The binder covered a broad surface of a ChaC-like protein from Rhodobacterales, where exposed strand leucines lay between a partly acidic helix and loops bearing proline, histidine and arginine. It was a 68-residue minibinder that met this surface with two helices and a C-terminal tail.

Target sequence: MGEFFGYGSLVNLATHDYPGARPVKVRGWARAWRHTALREVAFLTAVPQDGAELDGVVAQVPGGDWDALDLREAAYLRLVLPEGPSIYHIPEGHHAPASRAHPVLLSYLDTVVQGYLQLFGQDGVDRFFATTQGWDAPIRDDRAAPVYPRAQGLTAEETALVDRKLREIGATRL

Starting binder sequence: DDDDDDEEEEEEKEELKKEYFSQAKELREIYRYAASKNKFNSSIREYIDEFFEIAEKLIKKLDEEPIN

Structure prediction before any mutation:
Amino acid sequence: MGEFFGYGSLVNLATHDYPGARPVKVRGWARAWRHTALREVAFLTAVPQDGAELDGVVAQVPGGDWDALDLREAAYLRLVLPEGPSIYHIPEGHHAPASRAHPVLLSYLDTVVQGYLQLFGQDGVDRFFATTQGWDAPIRDDRAAPVYPRAQGLTAEETALVDRKLREIGATRL
Amino acid sequence: DDDDDDEEEEEEKEELKKEYFSQAKELREIYRYAASKNKFNSSIREYIDEFFEIAEKLIKKLDEEPIN
Repeated sequence: MGEFFGYGSLVNLATHDYPGARPVKVRGWARAWRHTALREVAFLTAVPQDGAELDGVVAQVPGGDWDALDLREAAYLRLVLPEGPSIYHIPEGHHAPASRAHPVLLSYLDTVVQGYLQLFGQDGVDRFFATTQGWDAPIRDDRAAPVYPRAQGLTAEETALVDRKLREIGATRL
Repeated sequence: DDDDDDEEEEEEKEELKKEYFSQAKELREIYRYAASKNKFNSSIREYIDEFFEIAEKLIKKLDEEPIN
């Protein structure tokens, strides 16, 4: 039975129904905000980095039916980790830093942080912010009309958490 | 005539999906081999470029399926 390792929206269990989801830490990868030619806005990817640790989720792909997940992650290359699960990443040479023209969507970030909060708790959210690269990325505030298709409704507490963490790291909000 | 256009677009999308999955599978095998030999060269970069060209075309055809 195949398994995936997710570190972005896949961490939020409200965005999919893959069974057996559990928190996992992998080594040798770091989470980073990147823009690609394939999308107008920036999303998370994983970059190889010796000594790095990356919190995320492992879940099962029933019957080895990867087609639906591959389509969801069509902007990424899937590869099998030595530990067994598959990771979706954008290889070197195919991504660039985010910019005002290609910013991070706040509705996407909200979804990812809500997932980490639910799966890892507050400490996990703190580690998400501390271990993610590329926070110089501008963040487009689209909460009034979410652009991210899998955007989740956040509680007032969850919204305040995201806003507080963004203030703490000095993120640029558009 | 409108029905013919819809059928052609759906066929093009399905063909792009098949090409995408085929290229992704081939690239995964090549990538695994290159990693096992610790040897990345211009050949594997060409395969990566080709994969992302197909992925871009497919993403443009995915109108209602959210990605990421």

All structures and binding effects described here were computed, and none was tested by experiment. Each trial mutated the current lead, the best design up to that point.

## Trial 1: I67L

In the binder's tail, Ile67 rested against target Arg39 and Arg72. As modeled, I67L was a gain for binding, and the variant became the current lead. Leu67 kept the contact with Arg39, left Arg72 and formed a backbone hydrogen bond to target Arg150. Leucine branches farther from the main chain than isoleucine, which may have let the tail settle more comfortably.

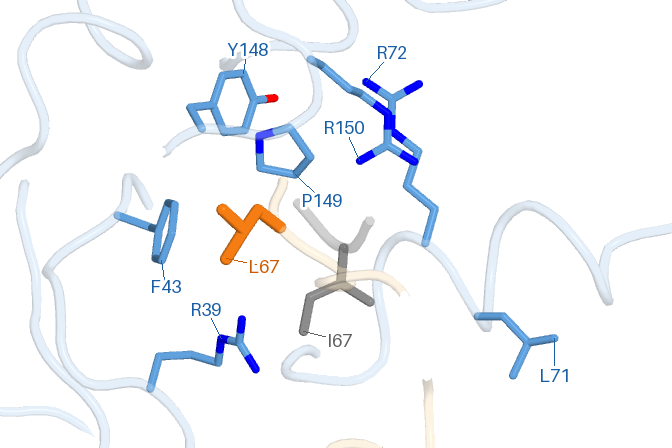
I67L beside target Arg39, Arg72 and Arg150, with the old side chain gray, the new one orange and target residues blue. Throughout, dashed lines are the polar contacts of just the one model drawn; a bond that most other predictions lack is treated as absent in the text.

## Trial 2: I48A and F52E

On the binder's second helix, Ile48 and Phe52 both touched target Pro91 and His94, and Phe52 also reached Leu38. The I48A and F52E mutations were predicted to compromise affinity severely and were discarded. The variant could not be placed reliably on the target. Shrinking one nonpolar side chain and charging its neighbor probably dismantled a shared hydrophobic patch, although their effects could not be separated.

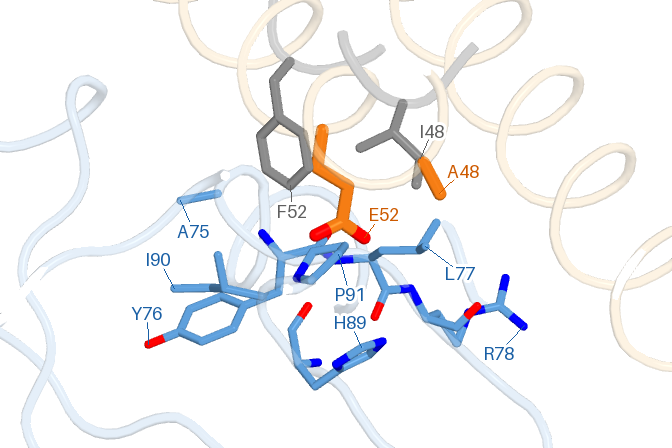
I48A and F52E laid onto the earlier pose, near target Tyr76, Leu77 and Pro91.

## Trial 3: Y20L and R28L

On the binder's first helix, Tyr20 lay against target Ala74 and hydrogen-bonded to its backbone, while Arg28 touched the like-charged target Arg78. Our calculations indicated that Y20L with R28L strongly disfavored complex formation, so neither was kept. No dependable binding arrangement emerged. Any relief of charge repulsion was apparently outweighed, perhaps by the loss of the tyrosine's ring and hydrogen bond or of the arginine's long polar chain.

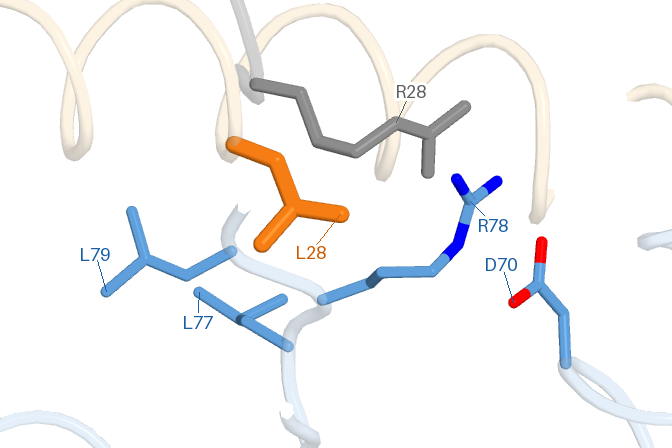
R28L with target Asp70, Leu77, Arg78 and Leu79.

## Trial 4: E65L

Glu65, in the binder's tail, had no steady partner on the target. The change was E65L, and its predicted effect was a looser hold, so glutamate stayed. Leu65 only grazed target Arg39, while binder Arg28 gained a salt bridge to target Asp70. A negative charge near Arg39 may have helped even from a distance, and leucine offered little packing in exchange.

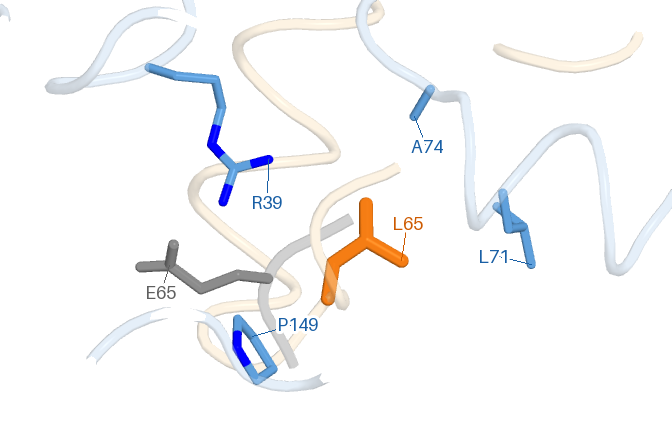
E65L with target Arg39, Leu71, Ala74 and Pro149.

## Trial 5: F52L

This mutation put a smaller, aliphatic side chain in place of binder Phe52, which contacted target Leu38, Pro91 and His94. Should the binder carry F52L, its affinity was expected to fall sharply, and the variant was rejected. Its position on the target became uncertain. Hydrophobicity alone seemed insufficient here, possibly because it took a broad ring to span these residues.

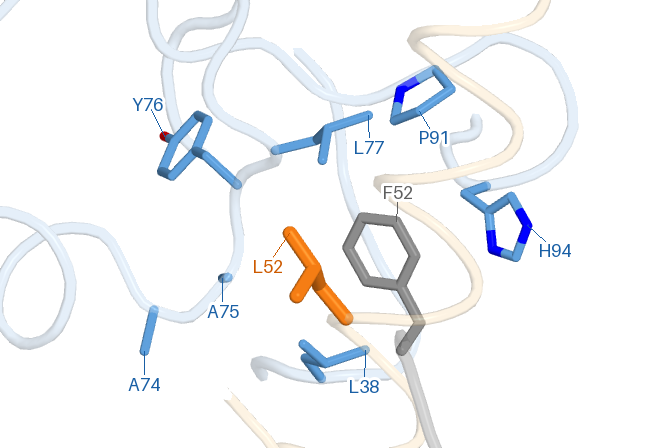
F52L laid onto the earlier pose, near target Leu38, Pro91 and His94.

## Trial 6: R28W

Binder Arg28, which lay against target Arg78, was exchanged for tryptophan. Judged by the model, R28W was a large loss for binding and was dropped. No trustworthy complex was obtained. Although tryptophan can stack against arginine, its rigid bulk may have fitted poorly where a flexible, polar side chain had been.

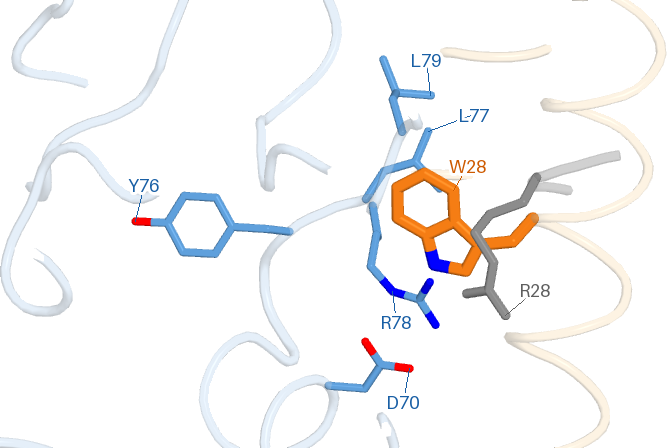
R28W laid onto the earlier pose, near target Asp70 and Arg78.

## Trial 7: I48L

Binder Ile48, in contact with target Pro91 and His94, was replaced by its isomer. The I48L mutation greatly compromised predicted affinity, leaving the current lead unchanged. With no reliable placement, there were no new contacts to explain the result. Because size and hydrophobicity were preserved, the branching of isoleucine presumably mattered.

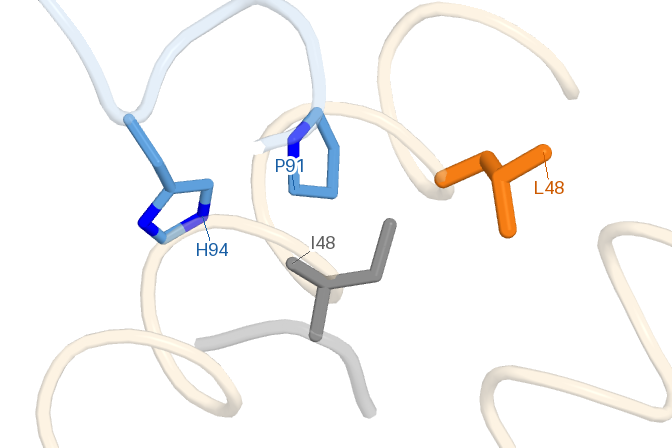
I48L laid onto the earlier pose, near target Pro91 and His94.

## Trial 8: Y31V

Tyr31, on the binder's first helix, covered the target's strand residues Leu77 and Leu79. Calculations indicated that Y31V heavily disfavored the complex, and it was set aside. The variant found no well-defined site. Valine was probably too short to cover both leucines, and it is also a relatively poor helix former.

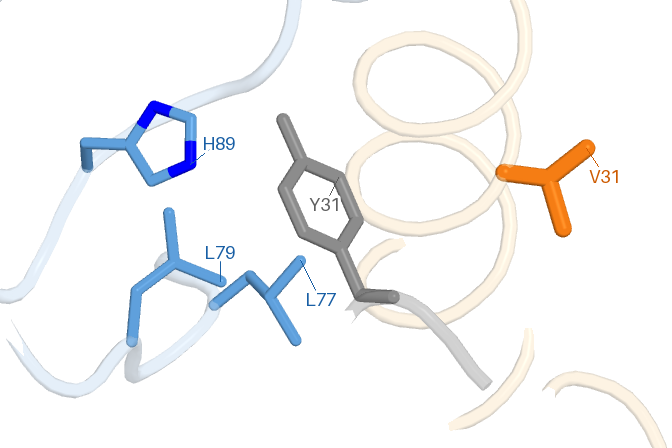
Y31V laid onto the earlier pose, near target Leu77, Leu79 and His89.

## Trial 9: F21Y and Y31F

A hydroxyl was added to binder Phe21, which touched target Asp67 and Leu71, and removed from binder Tyr31, over target Leu77 and Leu79. The changes were F21Y and Y31F, and the computed hold was far looser, so both were discarded. The binding arrangement was again unresolved. Burial of the new hydroxyl or loss of the old one could have been responsible, but the pair did not distinguish them.

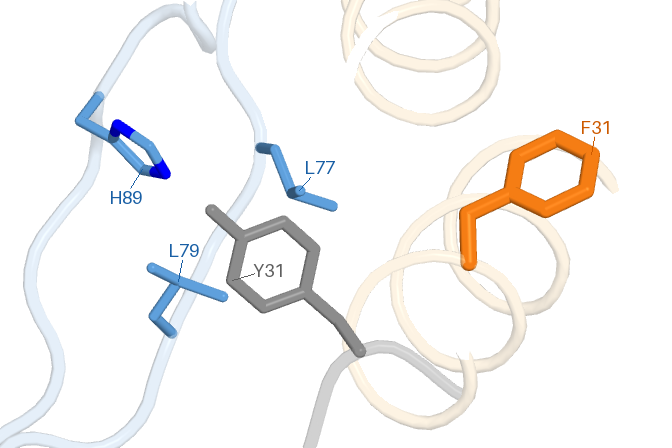
Y31F laid onto the earlier pose, near target Leu77, Leu79 and His89.

## Trial 10: L27W

Leu27, on the binder's first helix, met target Leu77. With L27W in the binder, affinity was predicted to fall, and leucine was retained. Trp27 still touched only Leu77. Binder Phe21 lost its contact with target Leu71, and binder Tyr20 moved its hydrogen bond from the backbone of target Ala74 to that of Asp70. The larger ring may have nudged the helix without finding new partners.

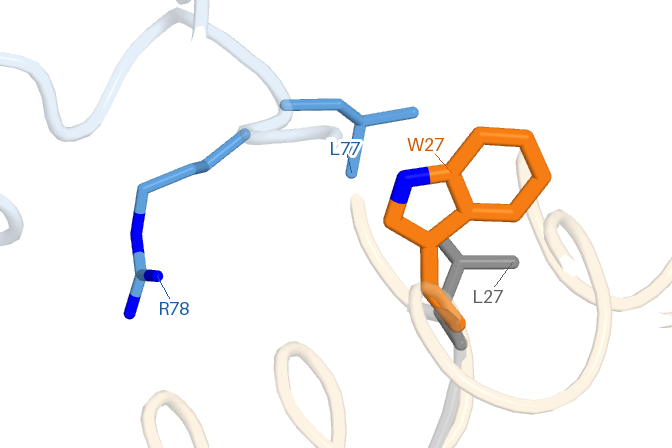
L27W with target Leu77 and Arg78.

## Trial 11: F52I

Isoleucine replaced the ring of binder Phe52 that lay among target Leu38, Pro91 and His94. As modeled, F52I was a major loss for binding and was not adopted. Like the leucine variant, it had no convincing position on the target, strengthening the inference that this site preferred a large, flat side chain.

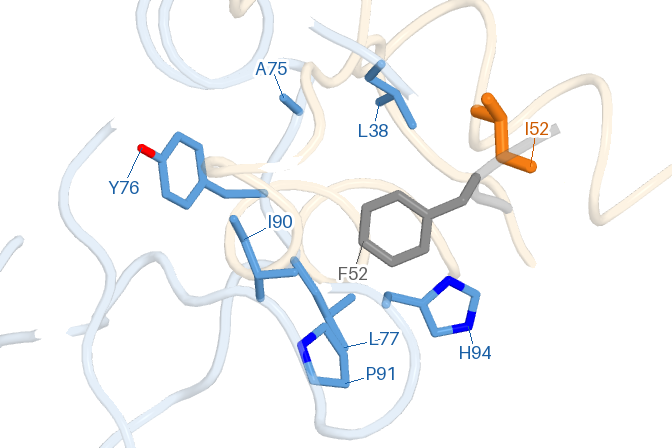
F52I laid onto the earlier pose, near target Leu38, Pro91 and His94.

## Trial 12: L62V and L67I

Binder Leu62 made no lasting target contact, whereas binder Leu67 touched target Arg39 and made a backbone hydrogen bond to Arg150. The L62V and L67I mutations were predicted to compromise affinity, and neither was carried forward. Val62 remained unengaged, while Ile67 kept the hydrogen bond but traded Arg39 for target Phe43 and Pro149. The result agreed with the first trial's preference for leucine, although L62V may also have contributed.

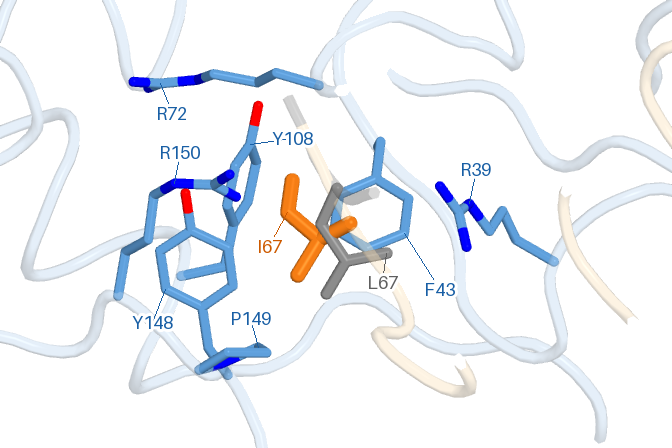
L67I with target Arg39, Phe43, Pro149 and Arg150.

## Trial 13: R32Q

Arg32, on the binder's first helix, only brushed target Val80. Our calculations indicated that R32Q favored complex formation, and it joined I67L in the current lead. Gln32 nestled against Val80 and hydrogen-bonded to its backbone, suggesting that a shorter, neutral amide suited this strand.

Elsewhere, binder Arg28 gained a salt bridge to target Asp70, and binder Tyr31 a hydrogen bond to target His89. Binder Tyr20 switched from the backbone of target Ala74 to that of Asp70, and binder Phe51 lost contact with target Tyr76.

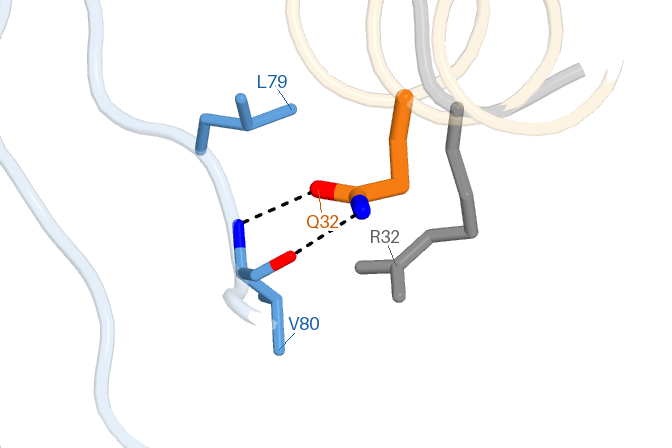
R32Q with target Leu79 and Val80.

## Trial 14: A24Q and Y33D

Neither Ala24 nor Tyr33, both on the binder's first helix, touched the target consistently. The changes were A24Q and Y33D, and the predicted hold was tighter, so both entered the current lead. Gln24 hydrogen-bonded to target Asp70, which lost its salt bridge to binder Arg28, while Asp33 had no steady partner. Binder Tyr20 gained contact with target Leu71, and binder Phe52 with target Tyr76. Glutamine's longer reach was a plausible explanation, but neither mutation was tested alone.

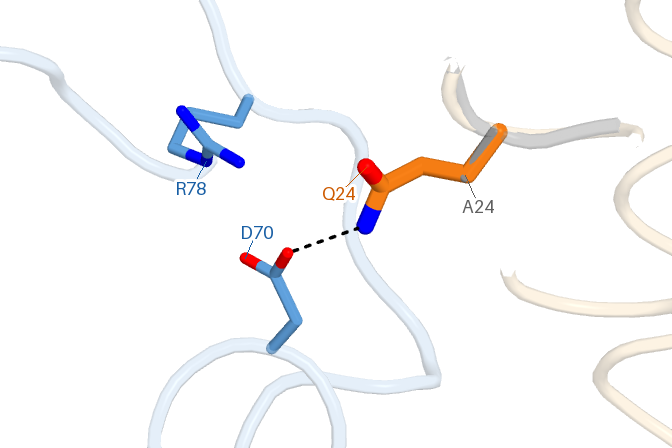
A24Q with target Asp70 and Arg78.

## Trial 15: F52E

In the current lead, binder Phe52 touched target Leu38, Ala75, Tyr76, Pro91 and His94. Should the binder carry F52E, its affinity was expected to fall, so phenylalanine stayed. Glu52 still met Leu38 and His94 and hydrogen-bonded to the histidine, but lost the other partners. Contacts along the first helix also shifted, with binder Tyr20 leaving target Asp70, Leu71 and Ala74 for the backbone of Ala75. The new polar bond apparently could not replace the ring's packing.

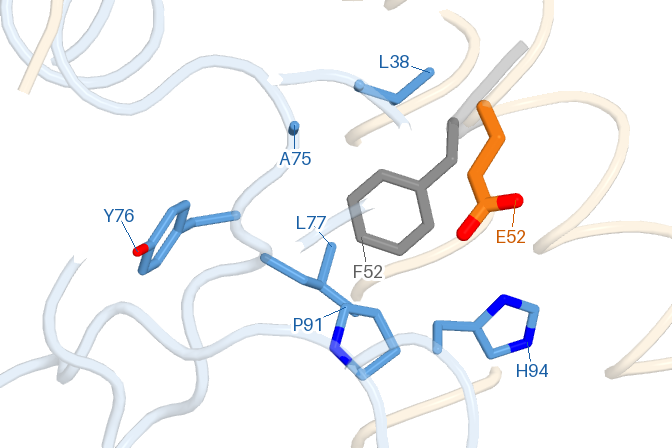
F52E with target Leu38, Ala75, Tyr76, Pro91 and His94.

## Trial 16: N41K and E65L

Asn41, in a binder loop, had no persistent target contact, while binder Glu65 now formed a salt bridge with target Arg39. Judged by the model, N41K with E65L was a loss for binding, and both were rejected. Lys41 found no partner, and Leu65 gave up the salt bridge for a faint contact with target Pro149. Binder Phe52 and Leu67 parted from target Tyr76 and Arg39, respectively, and binder Asn68 lost a hydrogen bond to target Tyr108. Removing the tail's negative charge was a likely cause, as in trial 4, though N41K could not be excluded.

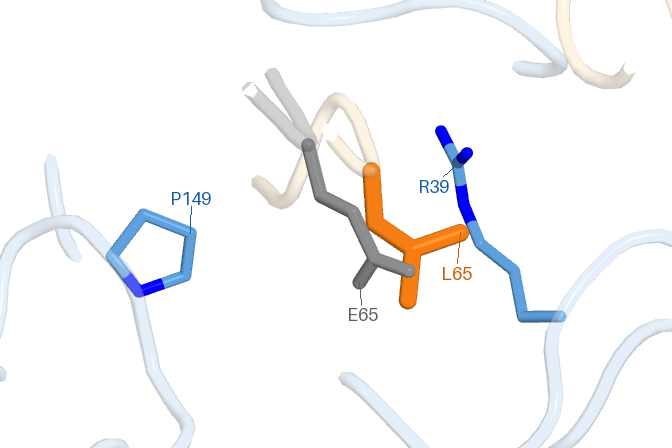
E65L with target Arg39 and Pro149.

## The resulting design

The best design came from trial 14 and carried A24Q, R32Q, Y33D and I67L. It was predicted to bind far better than the starting design, through a confidently modeled interface.

Final binder sequence: DDDDDDEEEEEEKEELKKEYFSQQKELREIYQDAASKNKFNSSIREYIDEFFEIAEKLIKKLDEEPLN

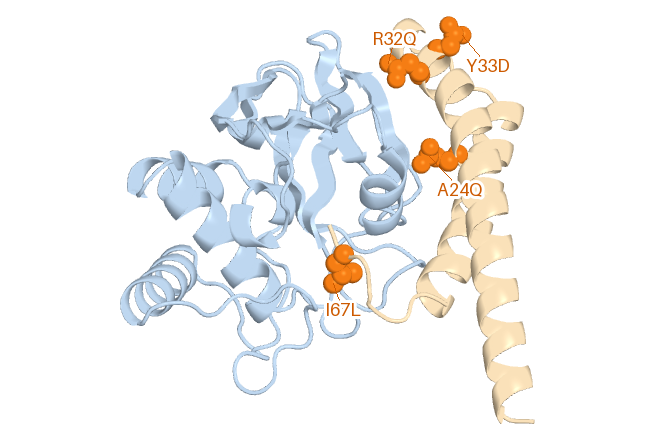
The whole final complex, with the target pale blue, the binder pale orange and the side chains changed by A24Q, R32Q, Y33D and I67L as orange spheres.

The predictions favored a binder with a closely fitted nonpolar center: phenylalanine at position 52 among target Leu38, Pro91 and His94, isoleucine at 48 beside His94, and tyrosine at 31 and leucine at 27 over the target's strand leucines. Around it they favored polar side chains able to reach a partner, namely Gln32 for the backbone of target Val80, Glu65 for target Arg39 and, tested only alongside Asp33, Gln24 for target Asp70. Leucine was preferred at binder position 67 and arginine at 28, despite the nearby target Arg78. Binder Tyr20 and Phe21 also seemed worth keeping, although each was changed only in a pair.

The predictions argued against shrinking or charging the binder's central aromatics, introducing tryptophan at 27 or 28, and replacing the charge at 65 with leucine. Even isomers were not interchangeable, since exchanging isoleucine for leucine improved modeled binding at position 67 and severely weakened it at 48.